Minibinder variants against E. coli tRNA (adenine(37)-N6)-methyltransferase

The target was tRNA (adenine(37)-N6)-methyltransferase from Escherichia coli.

Target sequence: MSSFQFEQIGVIRSPYKEKFAVPRQPGLVKSANGELHLIAPYNQADAVRGLEAFSHLWILFVFHQTMEGGWRPTVRPPRLGGNARMGVFATRSTFRPNPIGMSLVELKEVVCHKDSVILKLGSLDLVDGTPVVDIKPYLPFAESLPDASASYAQSAPAAEMAVSFTAEVEKQLLTLEKRYPQLTLFIREVLAQDPRPAYRKGEETGKTYAVWLHDFNVRWRVTDAGFEVFALEPR

Starting binder: GHRMTLAEMLERLKELKDTDEKEYNKILAELVDRIAEEAGDEAVAERLFKLYDEDFDEFERVLEEYVERYKDND

This is the structural model for those sequences.
């Protein structure tokens, strides 16, 4: 049996502070902005020369939070809903032999300083602290296959929860957007995907929910019109 | 004649798992809420809530542990 060792080349900085907050599919939250920080010795400007001409990158990363759970021959992918199981190689589940993931992200800017290389990213779907082992440019001529068959993953999930904010939260957001540009849009896009487990999605109760984004909990409740964010609590 | 016990809800979930998703989710929501009530701790429901999509096998294992822990309070 052969094994191979790879080095970490960088680390993700992301508004998603917990895995629960991360969109279950790529590209669903376009305002999710973050960064890839290359680490020594890979934090050299020459290593990223020319990368700024590409609008999108593949990030190859490690599922570091679940890798000790090992692999499973079958898993329950969230996209199938309910309790359907699928062979692990027919999914992008974390519980695979090599816990390597891939994510297509927007490249917004390449920032190089004396001893620092930072890639500014959009459409991010990676939890804060995710270790990165490689990056590659997205090649539309070879990789855009709109006619391909993708079984249960043929189309984006429908998730169109309307999201509103109380007057108090709107005031907080005006201040916080100085520190976190587009924060209101980001919260709206995250919650529009309805991050609740399936067993909560049919309920219109008085229940409240929370998700950890940046350095605060976003608290929301279900209303007749959708979701209402009523608190941003420091964490 | 009262409502279903924790153990009865768990057995019902096993029957519904592959046959009736709507009823499965209804009973699962009730079971999670009952376990949090018995524990006197909303953190129990929050743990299950966040685990559901992250690791469903672990979610099921943890759910069964809580049912076993509190089944005699029914």
């Amino acid at each position: 049996m052969s094994s191979f060792q790879f080095e970490q080349i960088g680390v993700i900085r992301s508004p998603y502070k917990e895995k629960f907050a991360v969109p279950r599919q790529p590209g669903l939250v376009k305002s999710a902005n973050g960064e890839l920080h290359l680490i020594a010795p890979y934090n050299q400007a020459d290593a990223v020369r020319g990368l700024e001409a590409f609008s999108h990158l593949w990030i190859l990363f490690v599922f570091h939070q679940t890798m000790e759970g090992g692999w499973r021959p079958t898993v329950r992918p969230p996209r199938l809903g309910g309790n359907a199981r699928m062979g692990v190689f027919a999914t992008r589940s974390t519980f695979r032999p090599n816990p390597i993931g891939m994510s297509l992200v927007e490249l917004k800017e390449v920032v190089c300083h004396k001893d620092s290389v930072i890639l500014k990213l959009g459409s991010l779907d990676l939890v804060d602290g995710t270790p990165v082992v490689d990056i590659k440019p997205y090649l539309p001529f070879a990789e855009s296959l709109p006619d391909a068959s993708a079984s249960y993953a043929q189309s984006a999930p429908a998730a169109e929860m309307a999201v509103s904010f109380t007057a108090e939260v709107e005031k907080q957001l005006l201040t916080l957007e100085k520190r976190y540009p587009q924060l209101t849009l980001f919260i709206r896009e995250v919650l529009a995907q309805d991050p609740r487990p399936a067993y909560r999605k049919g309920e219109e109760t008085g229940k409240t929910y929370a998700v950890w984004l940046h350095d605060f909990n976003v608290r929301w409740r279900v209303t007749d019109a959708g979701f209402e964010v009523f608190a941003l609590e420091p964490r | 004649g009262h409502r279903m016990t924790l153990a009865e809800m768990l057995e019902r979930l096993k029957e519904l798992k592959d046959t009736d998703e709507k009823e499965y989710n209804k009973i699962l929501a009730e079971l999670v809420d009952r376990i949090a009530e018995e524990a006197g701790d909303e953190a129990v429901a929050e743990r299950l809530f966040k685990l559901y999509d992250e690791d469903f096998d672990e979610f099921e294992r943890v759910l069964e542990e809580y049912v076993e822990r509190y089944k005699d309070n029914d």

All structures and effects on binding were computed, and none was checked by experiment.

Design 1 introduced E21H in binder helix 2, where the glutamate had only grazed target G81. According to the model, E21H likely had no effect on binding, and the starting binder remained the parent. The histidine lay against target N83 and hydrogen-bonded to it, but binder K50 lost its packing on target E18, so gains and losses may have cancelled.

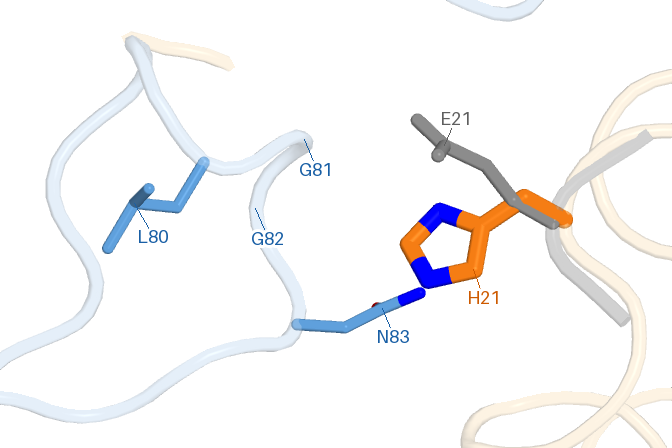
E21H beside target G81 and N83, with the old side chain in gray, the new one in orange and target residues in blue. Dashes in these pictures mark polar contacts in a single prediction; the description keeps to bonds found in a majority of the models.

Design 2 carried G1S at the binder's N-terminus, which had no lasting contact with the target. Set against the parent, its predicted affinity came out even, and it was not kept. The serine also stayed clear of the target, which probably explained the result.

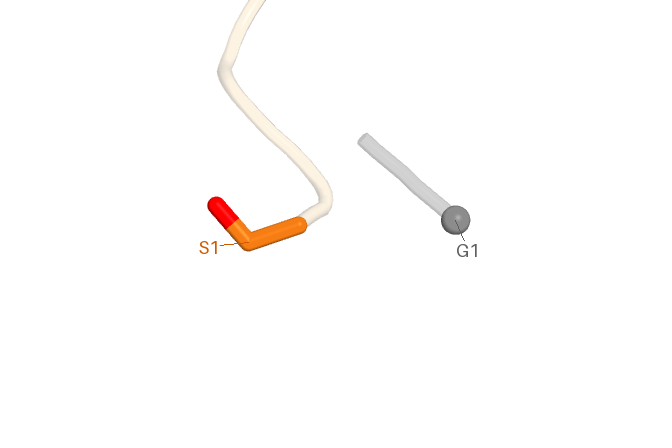
G1S, with the old binder overlaid on the new pose and no target residue close enough to draw.

Design 3 combined F49L, K50M and D53Y in helix 3 with D55E in the following loop. Binder F49 had rested against target F20, R196, P197, R200 and Y209, with a backbone hydrogen bond to Y199. Binder K50 had formed a salt bridge with target E18, D53 with target R24 and R76, and D55 with target R72. Binding of this variant was computed to be far weaker than that of the parent, and it was dropped. The model could not place it reliably, so no new contacts could be read. Losing salt bridges and aromatic packing together was a plausible cause, but no mutation was isolated.

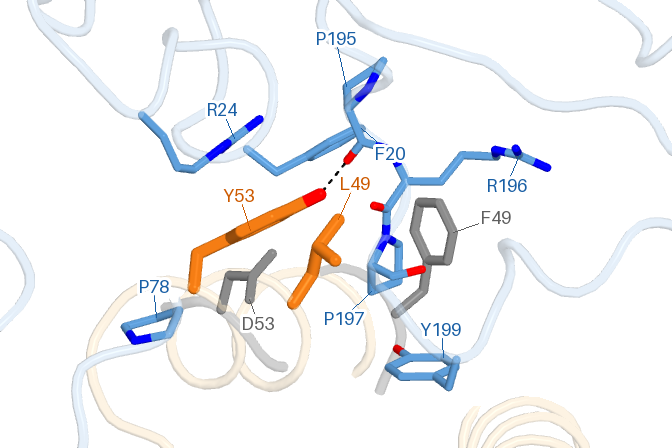
D53Y and F49L among target F20, R24, P78, P197 and Y199.

Design 4 combined K17E, A45I, F49D and F59W. Binder K17 had brushed target N83, A45 had made no consistent contact, F49 had sat among target F20, P197, R200 and their neighbors, and binder F59 had leaned on target Y199. The variant's predicted affinity appeared higher than the parent's, and it became the new parent. Binder D49 formed a salt bridge with target R200 and an added hydrogen bond to Y199. Binder E17 paired with target R76, W59 stayed against target Y199, and I45 just reached target R200. Acidic side chains may have suited this arginine-rich surface, although the gain could be assigned only to the set.

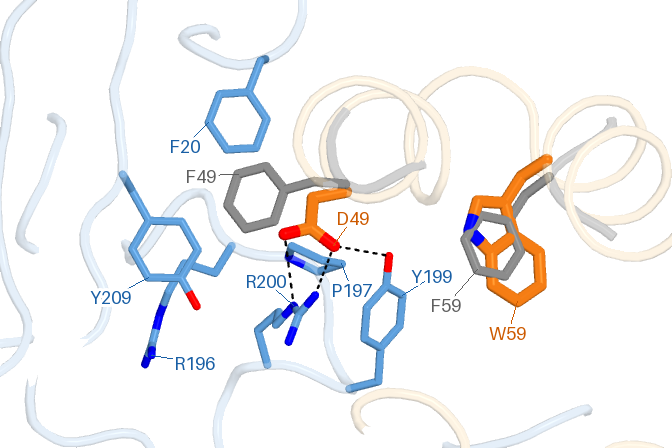
F49D and F59W with target F20, P197, Y199 and R200.

Design 5 carried L48Y in helix 3, where the leucine's backbone had hydrogen-bonded to target Y199. By the prediction, this variant probably bound less strongly than the parent, and L48 was retained. The tyrosine made only glancing contact with target Y199, and the backbone hydrogen bonds from binder positions 48 and 49 disappeared, as did the salt bridge from binder E17 to target R76. The bulkier ring may have shifted the helix out of hydrogen-bonding position.

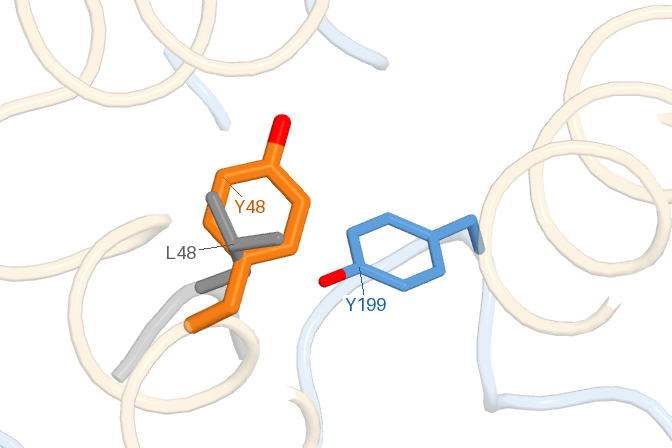
L48Y beside target Y199.

Design 6 carried D53S in helix 3, replacing an aspartate that had formed a salt bridge with target R24. From what the model said, D53S likely enhanced binding slightly, and it was carried forward. The serine held target R24 through a hydrogen bond, and neighboring binder E54 gained contacts with target K19 and F20, while binder D55 and D57 lost salt bridges to target R72 and R85, respectively. A smaller side chain perhaps let this end of the helix settle closer to target F20.

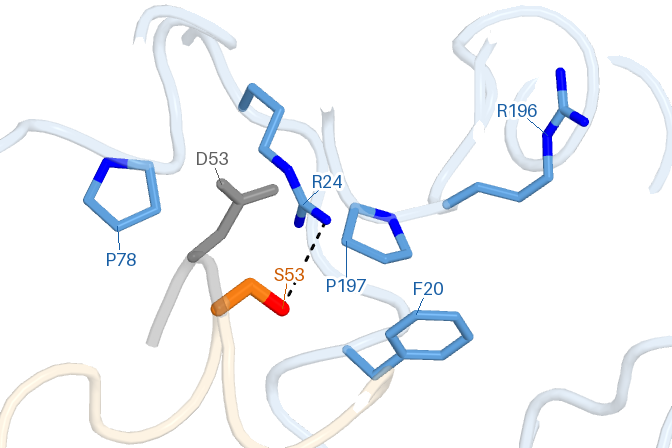
D53S among target F20, R24, P78 and P197.

Design 7 combined E17I, Y24S, L28A and S53L. In the parent's model, binder E17 had paired with target R85, Y24 had touched target N83, L28 had lain against target Y199, and S53 had hydrogen-bonded to target R24. The computed affinity came out level with the parent's, and none of the mutations was kept. Binder I17 packed against target R76 and N83, S24 hydrogen-bonded to target N83, A28 still reached target Y199, and L53 met target F20 and P197. New nonpolar packing may have offset the lost polar contacts, though the individual effects could not be separated.

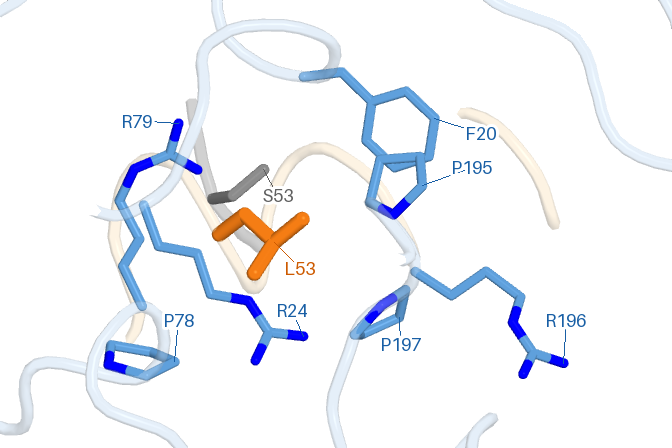
S53L with target F20, R24, P78 and P197.

Design 8 introduced E21P in helix 2, where the glutamate had by now come to rest on target N83. Its modeled binding was on par with that of the parent, which stayed unchanged. The proline made no persistent contact, and binder Y24 and A29 lost their packing on target N83 and Y199, respectively. Proline often strains a helix, so this result, together with E21H, suggested that little depended on position 21.

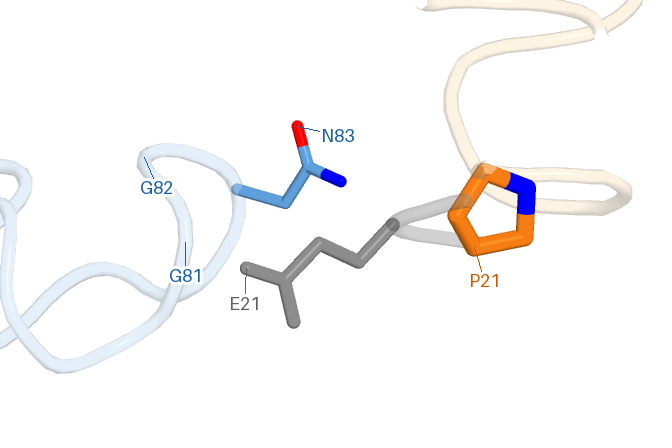
E21P near target G81, G82 and N83.

Design 9 combined A29M, D33Q, K50M and F56E. Binder A29 had touched target Y199, D33 had formed salt bridges with target R200 and K207, and F56 had rested on target R76 and F95. Binder K50 had paired with target E18, lain against F20 and hydrogen-bonded to the A210 backbone. Predicted affinity seemed far lower than the parent's, and the design was discarded. No dependable bound arrangement emerged. Lost charge pairs, crowding at target Y199 or the missing aromatic ring could each have contributed. K50M had also been part of design 3, which made it a suspect without establishing it as the cause.

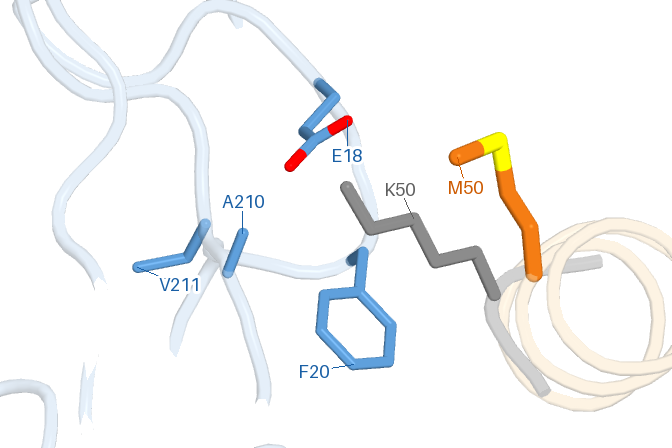
K50M with target E18, F20, A210 and V211.

Design 10 carried D74Q at the binder's C-terminus, where the aspartate had no regular partner on the target. In the model, the variant probably bound as strongly as the parent, and it was not adopted. The glutamine found no partner either. Contacts with target G82 and N83 appeared elsewhere on the binder but apparently added little.

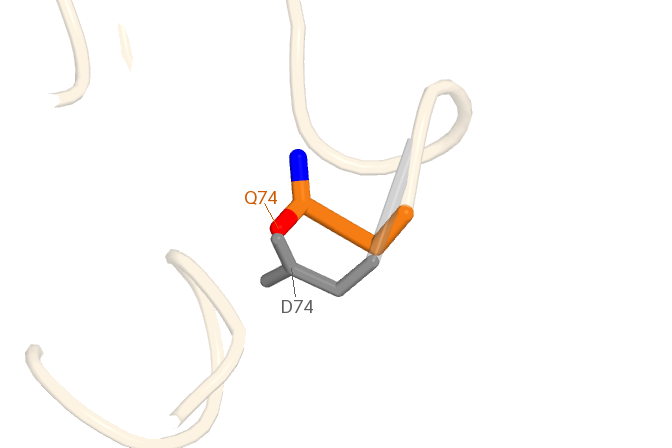
D74Q, with no target residue near enough to show.

Design 11 introduced N25H in helix 2, where the asparagine had lain against target Y199. The model indicated that N25H likely left binding unchanged, and N25 was retained. The histidine kept that contact, reached target A198 and G81, and hydrogen-bonded to the G81 backbone. Extra contacts with the target's G81–N83 loop again brought no benefit, perhaps because a glycine-rich loop is costly to hold still.

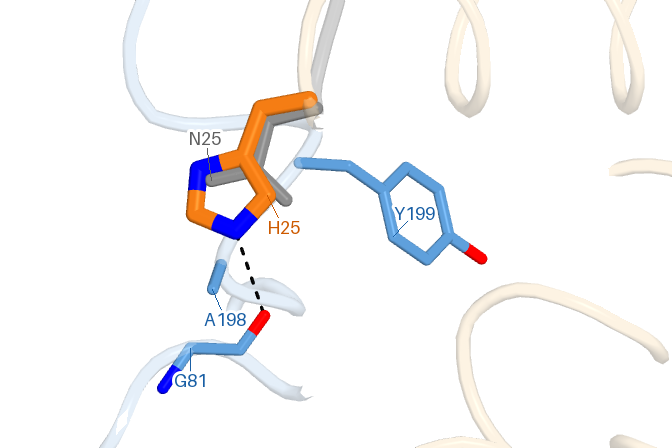
N25H with target G81, A198 and Y199.

Design 12 carried L13A in helix 1, at a leucine without sustained target contact. Against the parent, its predicted affinity came out slightly ahead, and it became the parent. The alanine did not engage the target either, and the contacts offered no explanation for the gain.

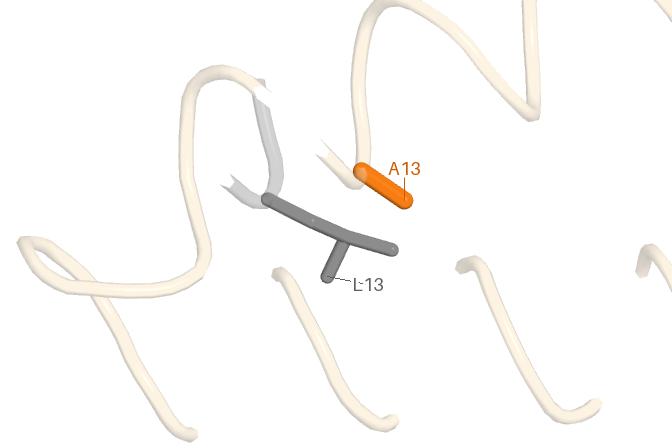
L13A, with no target residue within drawing distance.

Design 13 carried E17H, also in helix 1. In this parent, the glutamate had formed a salt bridge with target R76 and a backbone hydrogen bond to target N83. Binding of the variant was computed to be slightly stronger than that of the parent, and the mutation was kept. The histidine merely brushed target N83, so the contacts did not account for the improvement. The glutamate had switched arginine partners between models, and its salt bridge may have been worth little.

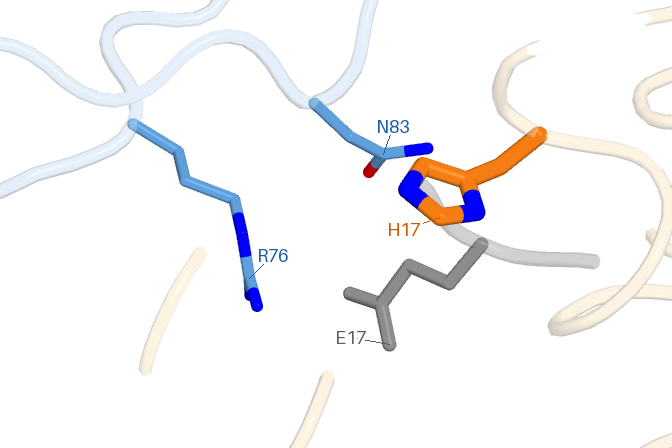
E17H near target R76 and N83.

Design 14 introduced L28V in helix 2, where the leucine had packed against target Y199. Its modeled affinity was seemingly the same as the parent's, and L28 stayed. The valine still met target Y199. Contacts with the target's G81–N83 loop increased, while binder A29 lost its hold on target Y199 and binder E60 its salt bridge to target R76. Along with the alanine in design 7, this suggested that position 28 tolerated smaller nonpolar side chains.

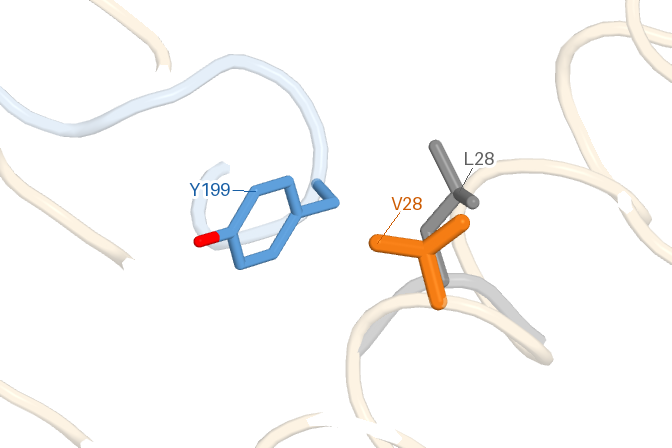
L28V beside target Y199.

The best design overall was design 13, which differed from the start by L13A, K17H, A45I, F49D, D53S and F59W. It was predicted to bind far better than the starting binder, and its interface was modeled with confidence.

Final binder: GHRMTLAEMLERAKELHDTDEKEYNKILAELVDRIAEEAGDEAVIERLDKLYSEDFDEWERVLEEYVERYKDND

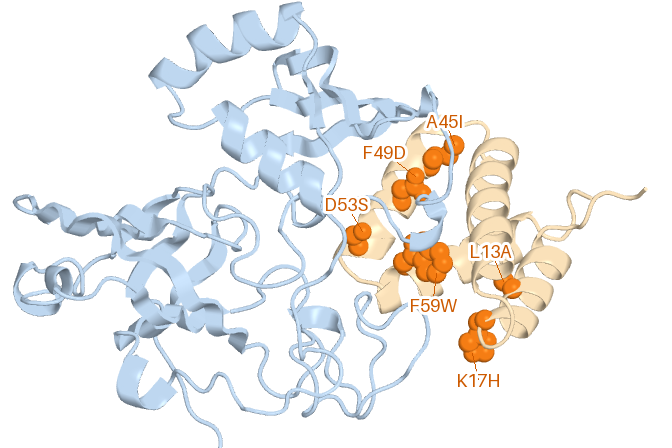
The whole final complex, with the target in pale blue, the binder in pale orange and side chains that differ from the start as orange spheres.

The predictions favored a binder that surrounded target Y199. Binder N25, L28, A29 and V32 supplied small or aliphatic side chains, Y52 and W59 supplied aromatic rings, and L48 offered a backbone hydrogen bond. Around this center, the favored design matched the target's charges, with binder D33 and D49 facing target R200, D57 facing target R72, E60 facing target R76, and K50 facing target E18. Most of these roles were read from contacts and were not tested singly. Small preferences emerged for serine over aspartate at binder position 53, alanine over leucine at 13, and histidine over glutamate at 17.

The predictions disfavored tyrosine at binder position 48 and, most strongly, combinations that removed K50 together with an interface aspartate and an aromatic ring. Mutations at the binder's termini and added contacts with the target's G81–N83 loop offered no predicted advantage.